Student: The target is a methylated-DNA--protein-cysteine methyltransferase from Chloroflexota: MYQAALDTPIGRLMIEGTRKAVTAVRWVTPDVPVGKGCKVVIQARKQLREYFEGKRRTFDVPISLDRLTDFQRAVLMEVRSVGYGETITYAEIARRLKKATAPRAVGQANARNPINIIVPCHRVLSSNGKLTGYAGGVQAKAWLLKHEQAVLV

The starting design is a 76-residue minibinder: MMRFLFEFFKEHVGNPLFSERSLKLQIKHFRNRARDFLARLPKGSPEYRRKAREYARMYREMQRLLRERRRRERRQ

Predicted complex (target, then binder):
Amino acid sequence: MYQAALDTPIGRLMIEGTRKAVTAVRWVTPDVPVGKGCKVVIQARKQLREYFEGKRRTFDVPISLDRLTDFQRAVLMEVRSVGYGETITYAEIARRLKKATAPRAVGQANARNPINIIVPCHRVLSSNGKLTGYAGGVQAKAWLLKHEQAVLV
Amino acid sequence: MMRFLFEFFKEHVGNPLFSERSLKLQIKHFRNRARDFLARLPKGSPEYRRKAREYARMYREMQRLLRERRRRERRQ
């Protein structure tokens, strides 16, 4: 496993992966030690830095969701399709997956997203627009959404 | 948007889980967004001047709060 870290306005990100793909982007405390890097995680760190600087809207690094269940992966593939500055609801994702009675399960899968920001779980809202189900917390989710709106304006 | 970023900083400047480096990045982000917003206004217009003064006050207050945090940390 290879690692790189990135300090951002809303905390420290740990980027993890293999030589072939990013497997995790997760929020960590500032004191977490950082292991050895490789080309893939260093590229992801560069692109995430550019995202926070307002210079990047899309990511083109390889990712892997192989360790997730089929349902979790299906949810996150729908999440991955949500564009920069756009949002979707848990209920709409559930409808797209023919699981209209399971928006809570969609929310749980979204909250377990291992690759934050690159798979944009912060873009998924409850049907009333409330900010729930984000691993980095409600305030970080709000910050990311405001950031994307400011870049588009 | 600028009010949101300023209030976010005020909420977190005293939080030990936010490192000084992250707080400095928040201030840098604020300055960059202020420049982007002001660039959309006619330079020298009354609205430009009002917003520029408002953002400068927020920026100075964020710098002041960061200095206060540094003083508190030294006393520990």
């Amino acid at each position: 496993m290879y690692q790189a870290a990135l300090d951002t306005p809303i905390g420290r990100l740990m980027i993890e992966g293999t030589r072939k793909a990013v497997t995790a982007v997760r929020w960590v405390t500032p004191d977490v030690p950082v292991g050895k890097g490789c080309k893939v995680v260093i590229q992801a760190r560069k692109q995430l830095r550019e995202y926070f600087e307002g210079k990047r809207r899309t990511f083109d690094v390889p990712i892997s969701l192989d360790r997730l269940t089929d349902f979790q992966r299906a949810v996150l593939m729908e999440v991955r399709s949500v564009g920069y500055g756009e949002t979707i609801t848990y209920a709409e994702i559930a409808r797209r997956l023919k699981k209209a009675t399971a928006p809570r399960a969609v929310g749980q899968a979204n909250a377990r997203n291992p690759i934050n920001i690159i798979v944009p779980c912060h873009r998924v809202l409850s049907s009333n627009g409330k900010l729930t189900g984000y691993a980095g917390g409600v305030q970080a989710k709000a910050w990311l959404l405001k950031h994307e709106q400011a870049v588009l304006v | 948007m600028m009010r949101f970023l300023f209030e976010f900083f005020k909420e977190h400047v005293g939080n030990p889980l936010f490192s000084e480096r992250s707080l400095k990045l928040q201030i840098k982000h604020f300055r960059n967004r202020a420049r982007d917003f002001l660039a959309r206004l006619p330079k020298g217009s009354p609205e430009y001047r009002r917003k520029a003064r408002e953002y400068a006050r927020m920026y100075r207050e964020m710098q002041r709060l960061l200095r206060e945090r540094r003083r508190r940390e030294r006393r520990q």

Where do they meet?

Tutor: The binder uses two helices and the loop between them. They cover a target loop from Thr8 to Gly11, the neighbouring Asp7, Thr29 and Pro30, and a helical face bearing Gln139, Ala142, Trp143, Lys146 and His147. All structures here are computed, so every effect on binding is a prediction rather than a measurement. Each variant changes the parent, meaning the best binder so far.

Student: Is L17K with L23S favourable or unfavourable for binding?

Tutor: Strongly unfavourable, by prediction, with no reliable bound arrangement. Loop residue Leu17 rests on target Thr29, while Leu23 in the second helix has no steady target contact. Both lose hydrophobic character, and either could be responsible.

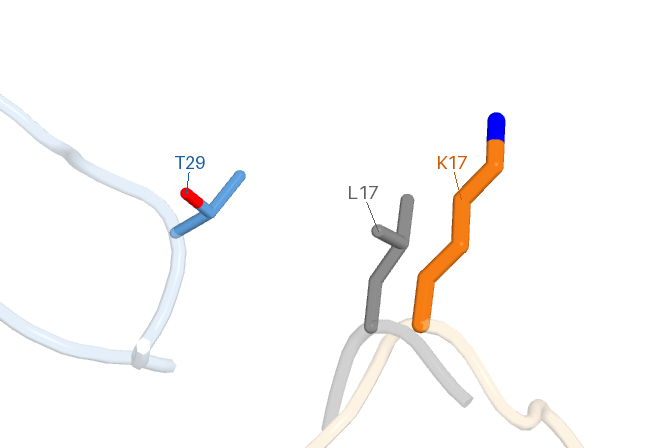
L17K overlaid on the parent's pose near target Thr29, with the old side chain gray, the new one orange and target residues blue. Only one of the repeated predictions is pictured each time, with dashes for its possible hydrogen bonds; a bond that most other predictions lack is treated as absent in the text.

Student: Would you expect F4M with Q26F to help the binder engage?

Tutor: No, it should hinder engagement badly, and the placement becomes uncertain. Phe4 in the first helix covers target Ala142, Trp143 and Lys146, which flexible methionine may do less well. Gln26 in the second helix hydrogen-bonds to the backbone of target Pro9, as a phenylalanine side chain cannot.

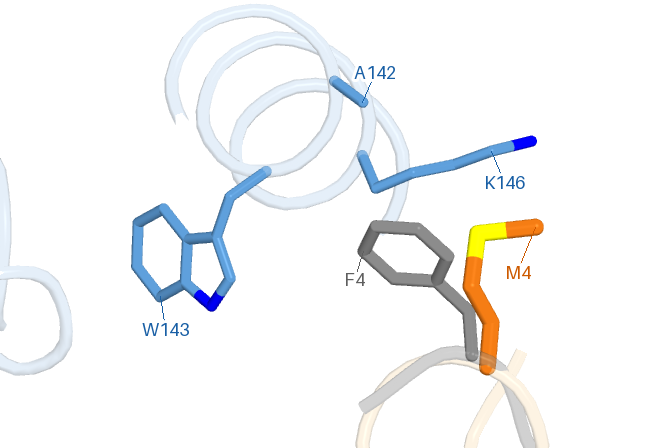
F4M beside target Ala142, Trp143 and Lys146.

Student: In what direction, if any, would F8I with S19R move binding?

Tutor: Sharply downward in the prediction, leaving no convincing complex. Phe8 in the first helix bridges target Ile10, Gln139 and Trp143, and isoleucine may lack the reach. Arginine may also crowd the loop where Ser19 meets target Pro30.

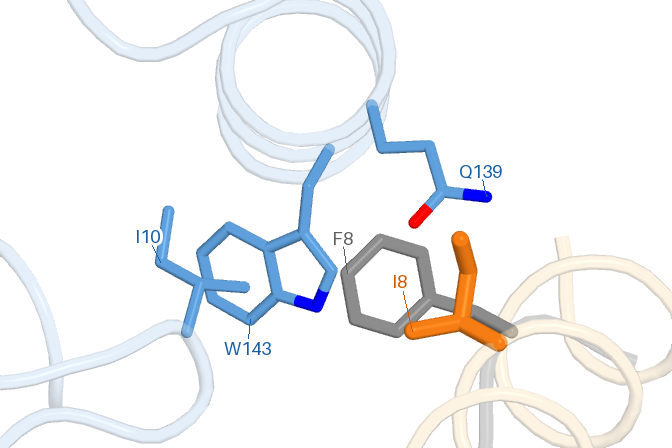
F8I among target Ile10, Gln139 and Trp143.

Student: How would you rate H12L with F18W?

Tutor: As predicted to be very unfavourable, with no settled binding position. His12 in the first helix lies against target Gln139, and loop residue Phe18 against target Ile10. Leucine removes a polar group, and tryptophan may be too large for the loop's niche.

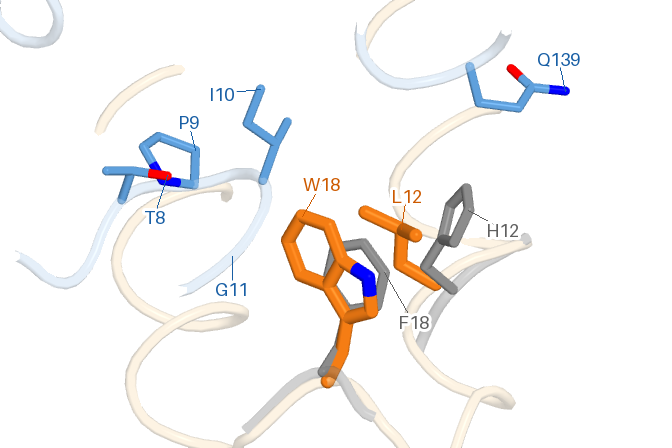
F18W and H12L overlaid on the parent's pose near target Ile10 and Gln139.

Student: Should S19P with S22G help?

Tutor: No, it should hurt greatly, and the docking becomes unreliable. Ser22 in the second helix hydrogen-bonds to the backbone of target Thr8. Glycine has no hydroxyl and tends to loosen helices, while proline restricts the loop beside target Pro30.

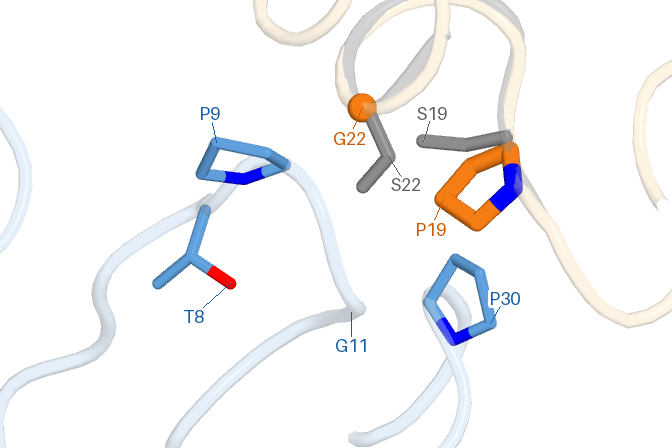
S22G and S19P overlaid on the parent's pose near target Thr8 and Pro30.

Student: Which way does M1Y with L25I move binding?

Tutor: Downward, as modelled. At the binder's tip, Tyr1 keeps methionine's contacts with target Lys146 and Ala150 and adds His147. Ile25 in the second helix meets target Asp7, Thr8 and Pro9, just as leucine does. Ser19 loses target Pro30, so the fit may shift, but the contacts give no clear explanation.

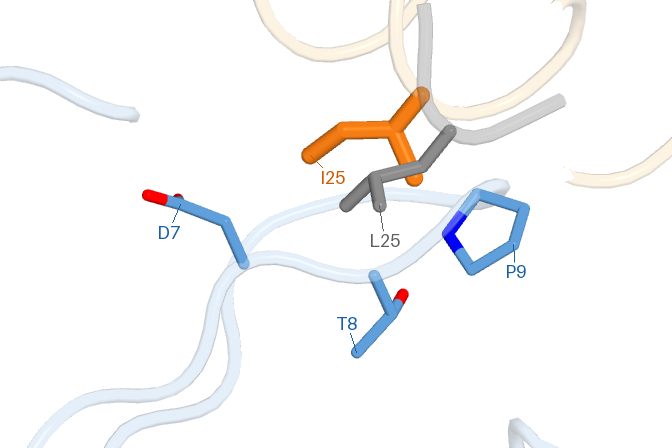
L25I against target Asp7, Thr8 and Pro9.

Student: Is R21H with Q26M favourable?

Tutor: It is predicted to be highly unfavourable, without a dependable bound structure. Arg21 in the second helix forms a salt bridge with target Asp7, which shorter, mostly neutral histidine is unlikely to match. Methionine also cannot reproduce Gln26's hydrogen bond to target Pro9.

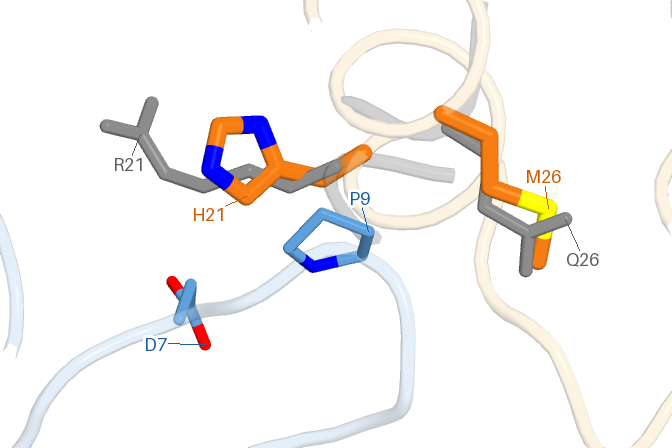
R21H and Q26M near target Asp7 and Pro9.

Student: Would F8Y with L25D aid engagement?

Tutor: No, it should impair it severely, and no clear placement emerges. Tyrosine adds a hydroxyl to Phe8's largely hydrophobic surroundings. Aspartate replaces Leu25's nonpolar surface with a negative charge near target Asp7, plausibly causing repulsion.

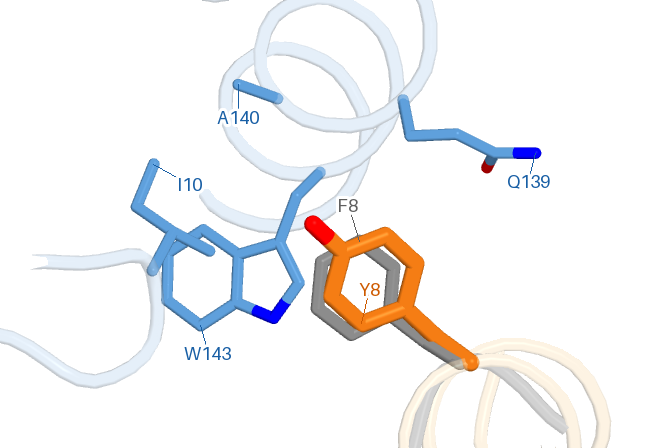
F8Y overlaid on the parent's pose among target Ile10, Gln139, Ala140 and Trp143.

Student: Where does E11N with Q26S take binding?

Tutor: Upward, by prediction, and this variant becomes the parent. Glu11 in the first helix has no steady contact, whereas Asn11 grazes target Gln139. Ser26 still touches target Pro9 but lacks glutamine's hydrogen bond, so that bond appears dispensable. Binder Phe18 gains target Gly11, and binder His29 gains target Pro9. Perhaps the smaller residue allows a closer fit, though neither change can be credited alone.

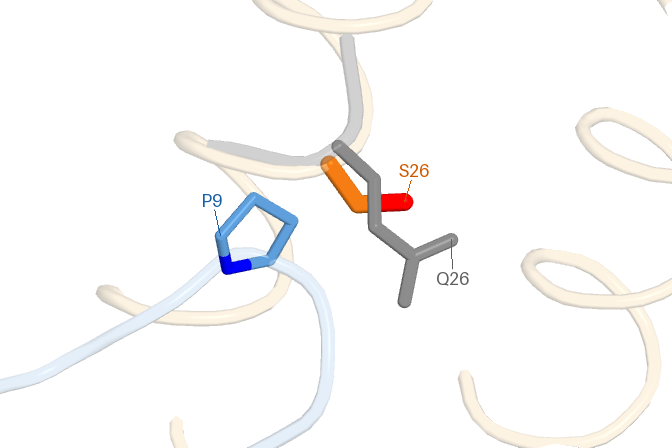
Q26S beside target Pro9.

Student: Is R3E with F18I favourable or unfavourable?

Tutor: Very unfavourable in the model, which cannot place the binder reliably. Arg3 in the first helix has no steady target contact, although reversing its charge could matter. Phe18 now covers target Ile10 and Gly11, a surface that may suit a flat ring better than branched isoleucine.

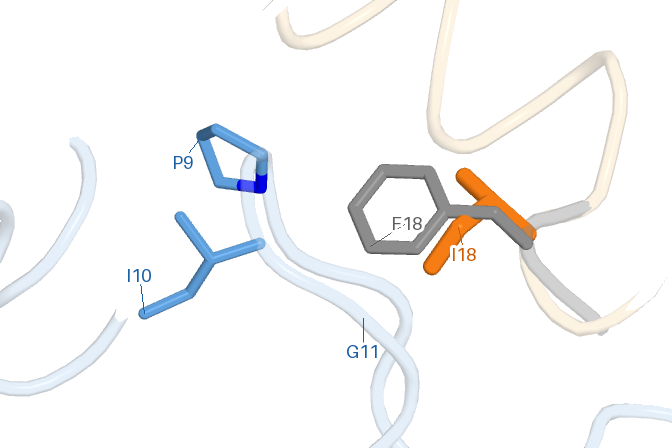
F18I overlaid on the parent's pose near target Pro9, Ile10 and Gly11.

Student: Do you expect S22Q with F37Q to help?

Tutor: No, it should be a major setback, with the binding position unresolved. Glutamine may be too long to reproduce Ser22's hydrogen bond to target Thr8. Phe37 in the second helix has no steady target contact but might support the binder's fold.

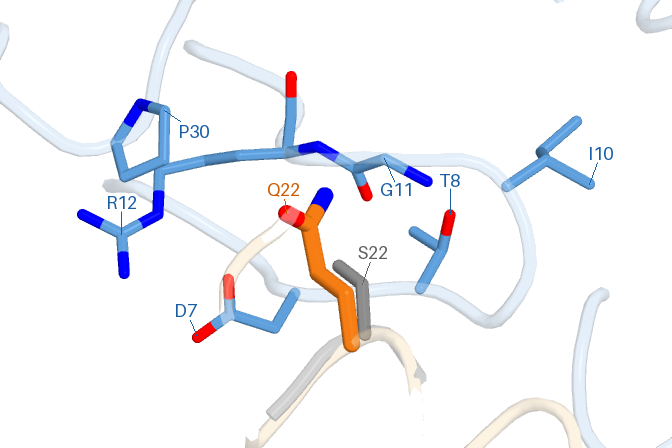
S22Q overlaid on the parent's pose near target Asp7, Thr8 and Gly11.

Student: In what direction would M1L with F18I move binding?

Tutor: Steeply downward, by prediction, again without a trustworthy complex. Leucine is a mild replacement for Met1 beside target Lys146 and Ala150. F18I has now fared badly with two different companions, which suggests that the ring over target Ile10 and Gly11 matters.

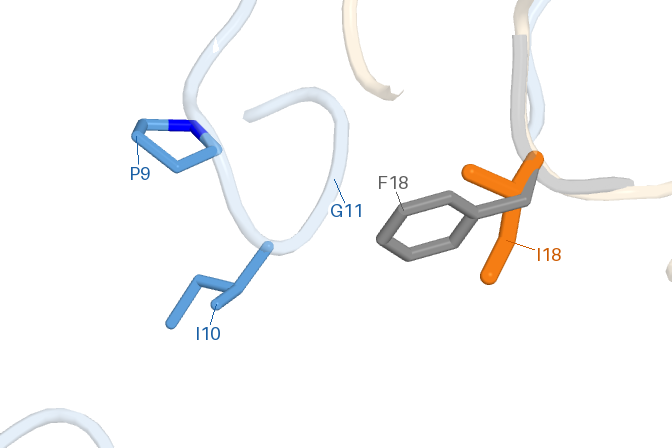
F18I overlaid on the parent's pose beside target Pro9, Ile10 and Gly11.

Student: How do you rate H12T with L17K?

Tutor: Favourable, as computed, so both changes pass into the new parent. His12 only brushes target Gln139 by now, and Thr12 has no steady contact. Lys17 skims target Thr29 and Pro30, where leucine leans on Thr29. Binder Met1 loses target Ala150, and binder Arg40 loses its hydrogen bond to the backbone of target Val153. These contacts don't explain the gain. Lysine's acceptance here does cast suspicion on L23S in the first variant, although the parent differs.

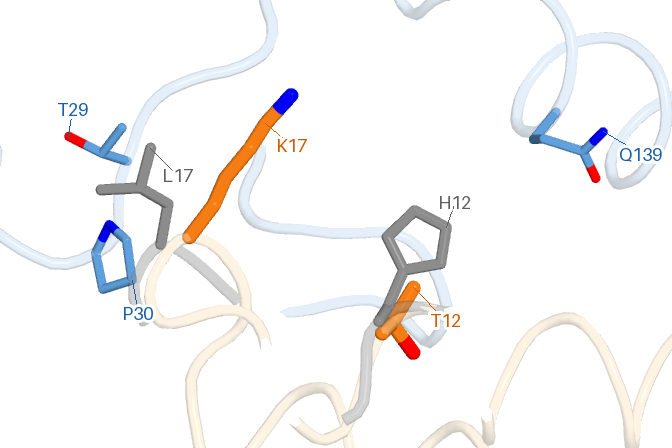
L17K and H12T near target Thr29, Pro30 and Gln139.

Student: Would F8W with S22K help the binder engage?

Tutor: No, it should hinder it heavily, leaving the docking in doubt. Tryptophan may overfill Phe8's space between target Ile10 and Trp143, and lysine is much longer than the serine bonded to target Thr8.

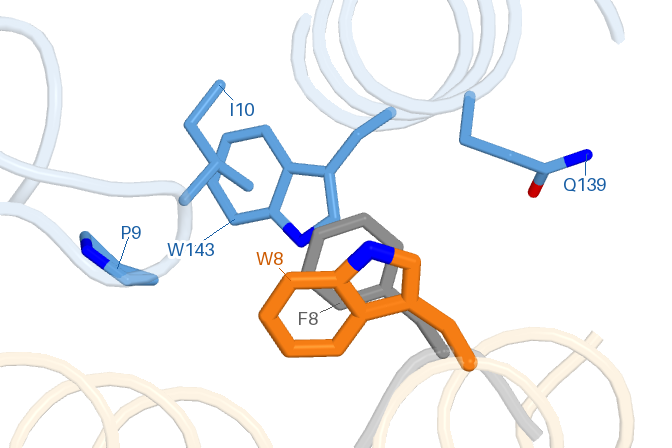
F8W overlaid on the parent's pose among target Pro9, Ile10, Gln139 and Trp143.

Student: Which way does K17M with R21F send binding?

Tutor: Downward, in the prediction. Met17 sits more firmly on target Thr29 than lysine does, and binder Arg40 gains contact with target Val153. Phe21 still touches target Asp7, but an uncharged ring is probably a poorer neighbour for that acid than arginine. Two positive charges go at once, so the cost cannot be divided.

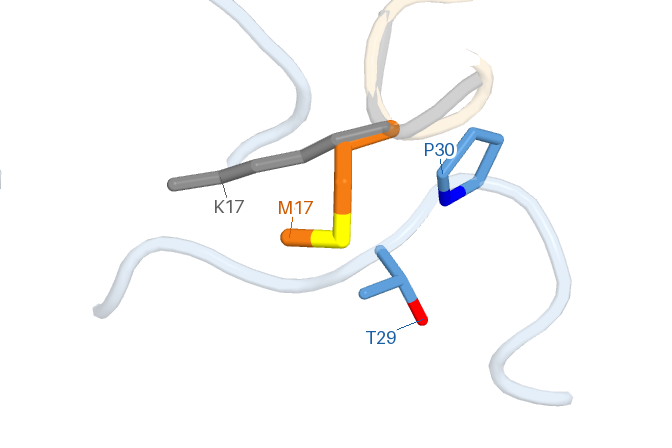
K17M beside target Thr29 and Pro30.

Student: Is F4G with R21V favourable?

Tutor: It is predicted to be strongly unfavourable. Gly4 abandons target Ala142 and Trp143 and scarcely reaches Lys146. Binder Met1 trades target Lys146 for Ala150, and binder Arg40 picks up target Val153. Val21 stays against target Asp7 but has no charge. Losing Phe4's broad coverage probably contributes to the drop.

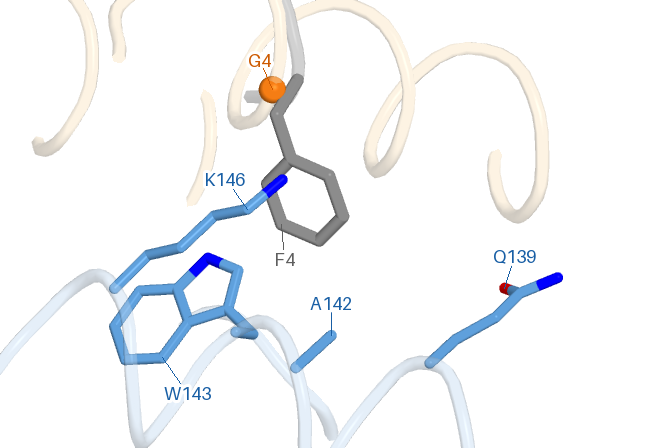
F4G beside target Gln139, Ala142, Trp143 and Lys146.

Student: Should H29N with R40D improve engagement?

Tutor: No, it should weaken it greatly, and no credible bound arrangement remains. Binder His29 in the second helix lies against target Trp143, and asparagine offers no ring to match. Further along, Arg40 only grazes target Gln149, but aspartate reverses its charge.

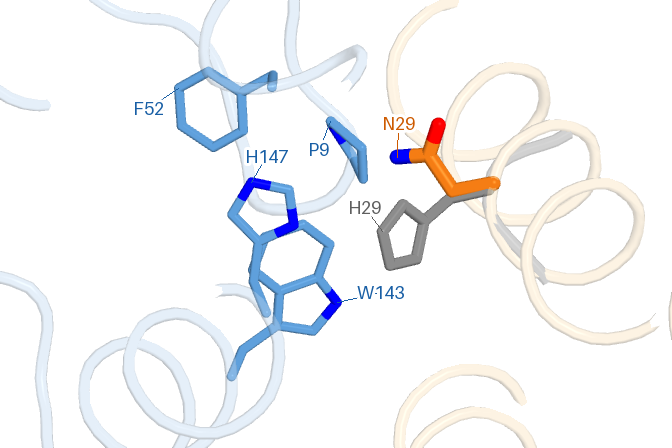
H29N overlaid on the parent's pose near target Pro9, Phe52, Trp143 and His147.

Student: In what direction does M1F with K17Y move binding?

Tutor: Far downward, as modelled. Phe1 adds target His147 and Ala150 to methionine's contact with Lys146. Tyr17 rests on target Thr29, which lysine only skims, and binder Arg40 regains its hydrogen bond to target Val153. The added contacts leave the loss unexplained.

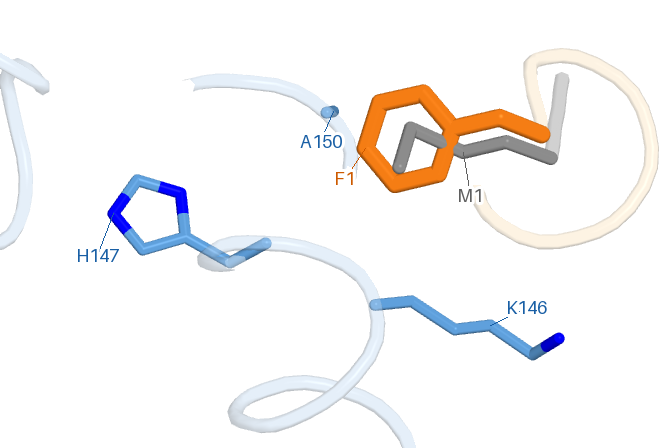
M1F beside target Lys146, His147 and Ala150.

Student: Which design comes out best overall?

Tutor: The one carrying E11N, H12T, L17K and Q26S, whose predicted binding is far better than the start's and whose modelled interface is confident: MMRFLFEFFKNTVGNPKFSERSLKLSIKHFRNRARDFLARLPKGSPEYRRKAREYARMYREMQRLLRERRRRERRQ

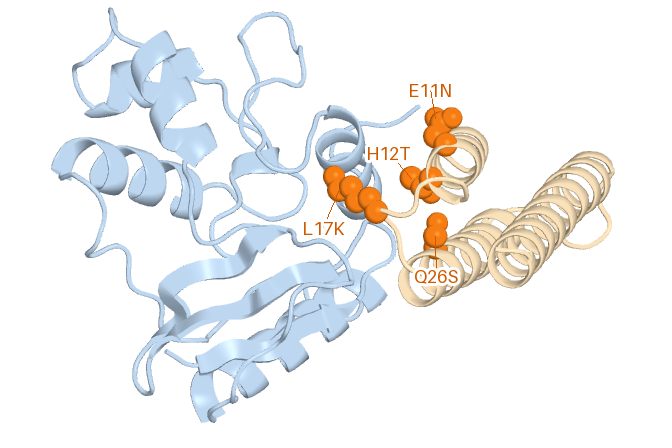
The whole final complex, with the target pale blue, the binder pale orange and side chains that differ from the start as orange spheres.

Student: What does this target want from a binder?

Tutor: The predictions favor binder Phe4, Leu5, Phe8 and His29 gathered around target Trp143, with Phe8 also reaching Ile10 and Gln139. Along the target's Asp7 to Gly11 stretch, they favor Phe18 over Ile10 and Gly11, positive Arg21 beside Asp7, small Ser22 bonded to the Thr8 backbone, and Leu25 and Ser26 against Pro9. At the edges, binder Met1 meets target Lys146 and binder Ser19 meets target Pro30, while the binder's polar Asn11, Thr12 and Lys17 need little contact.

The predictions argue against resizing the three interface phenylalanines, replacing Ser22, putting an acid near target Asp7, or adding rings at binder positions 1 and 17 just to gain contacts. Every change comes paired with another, so these preferences for individual positions remain inferences.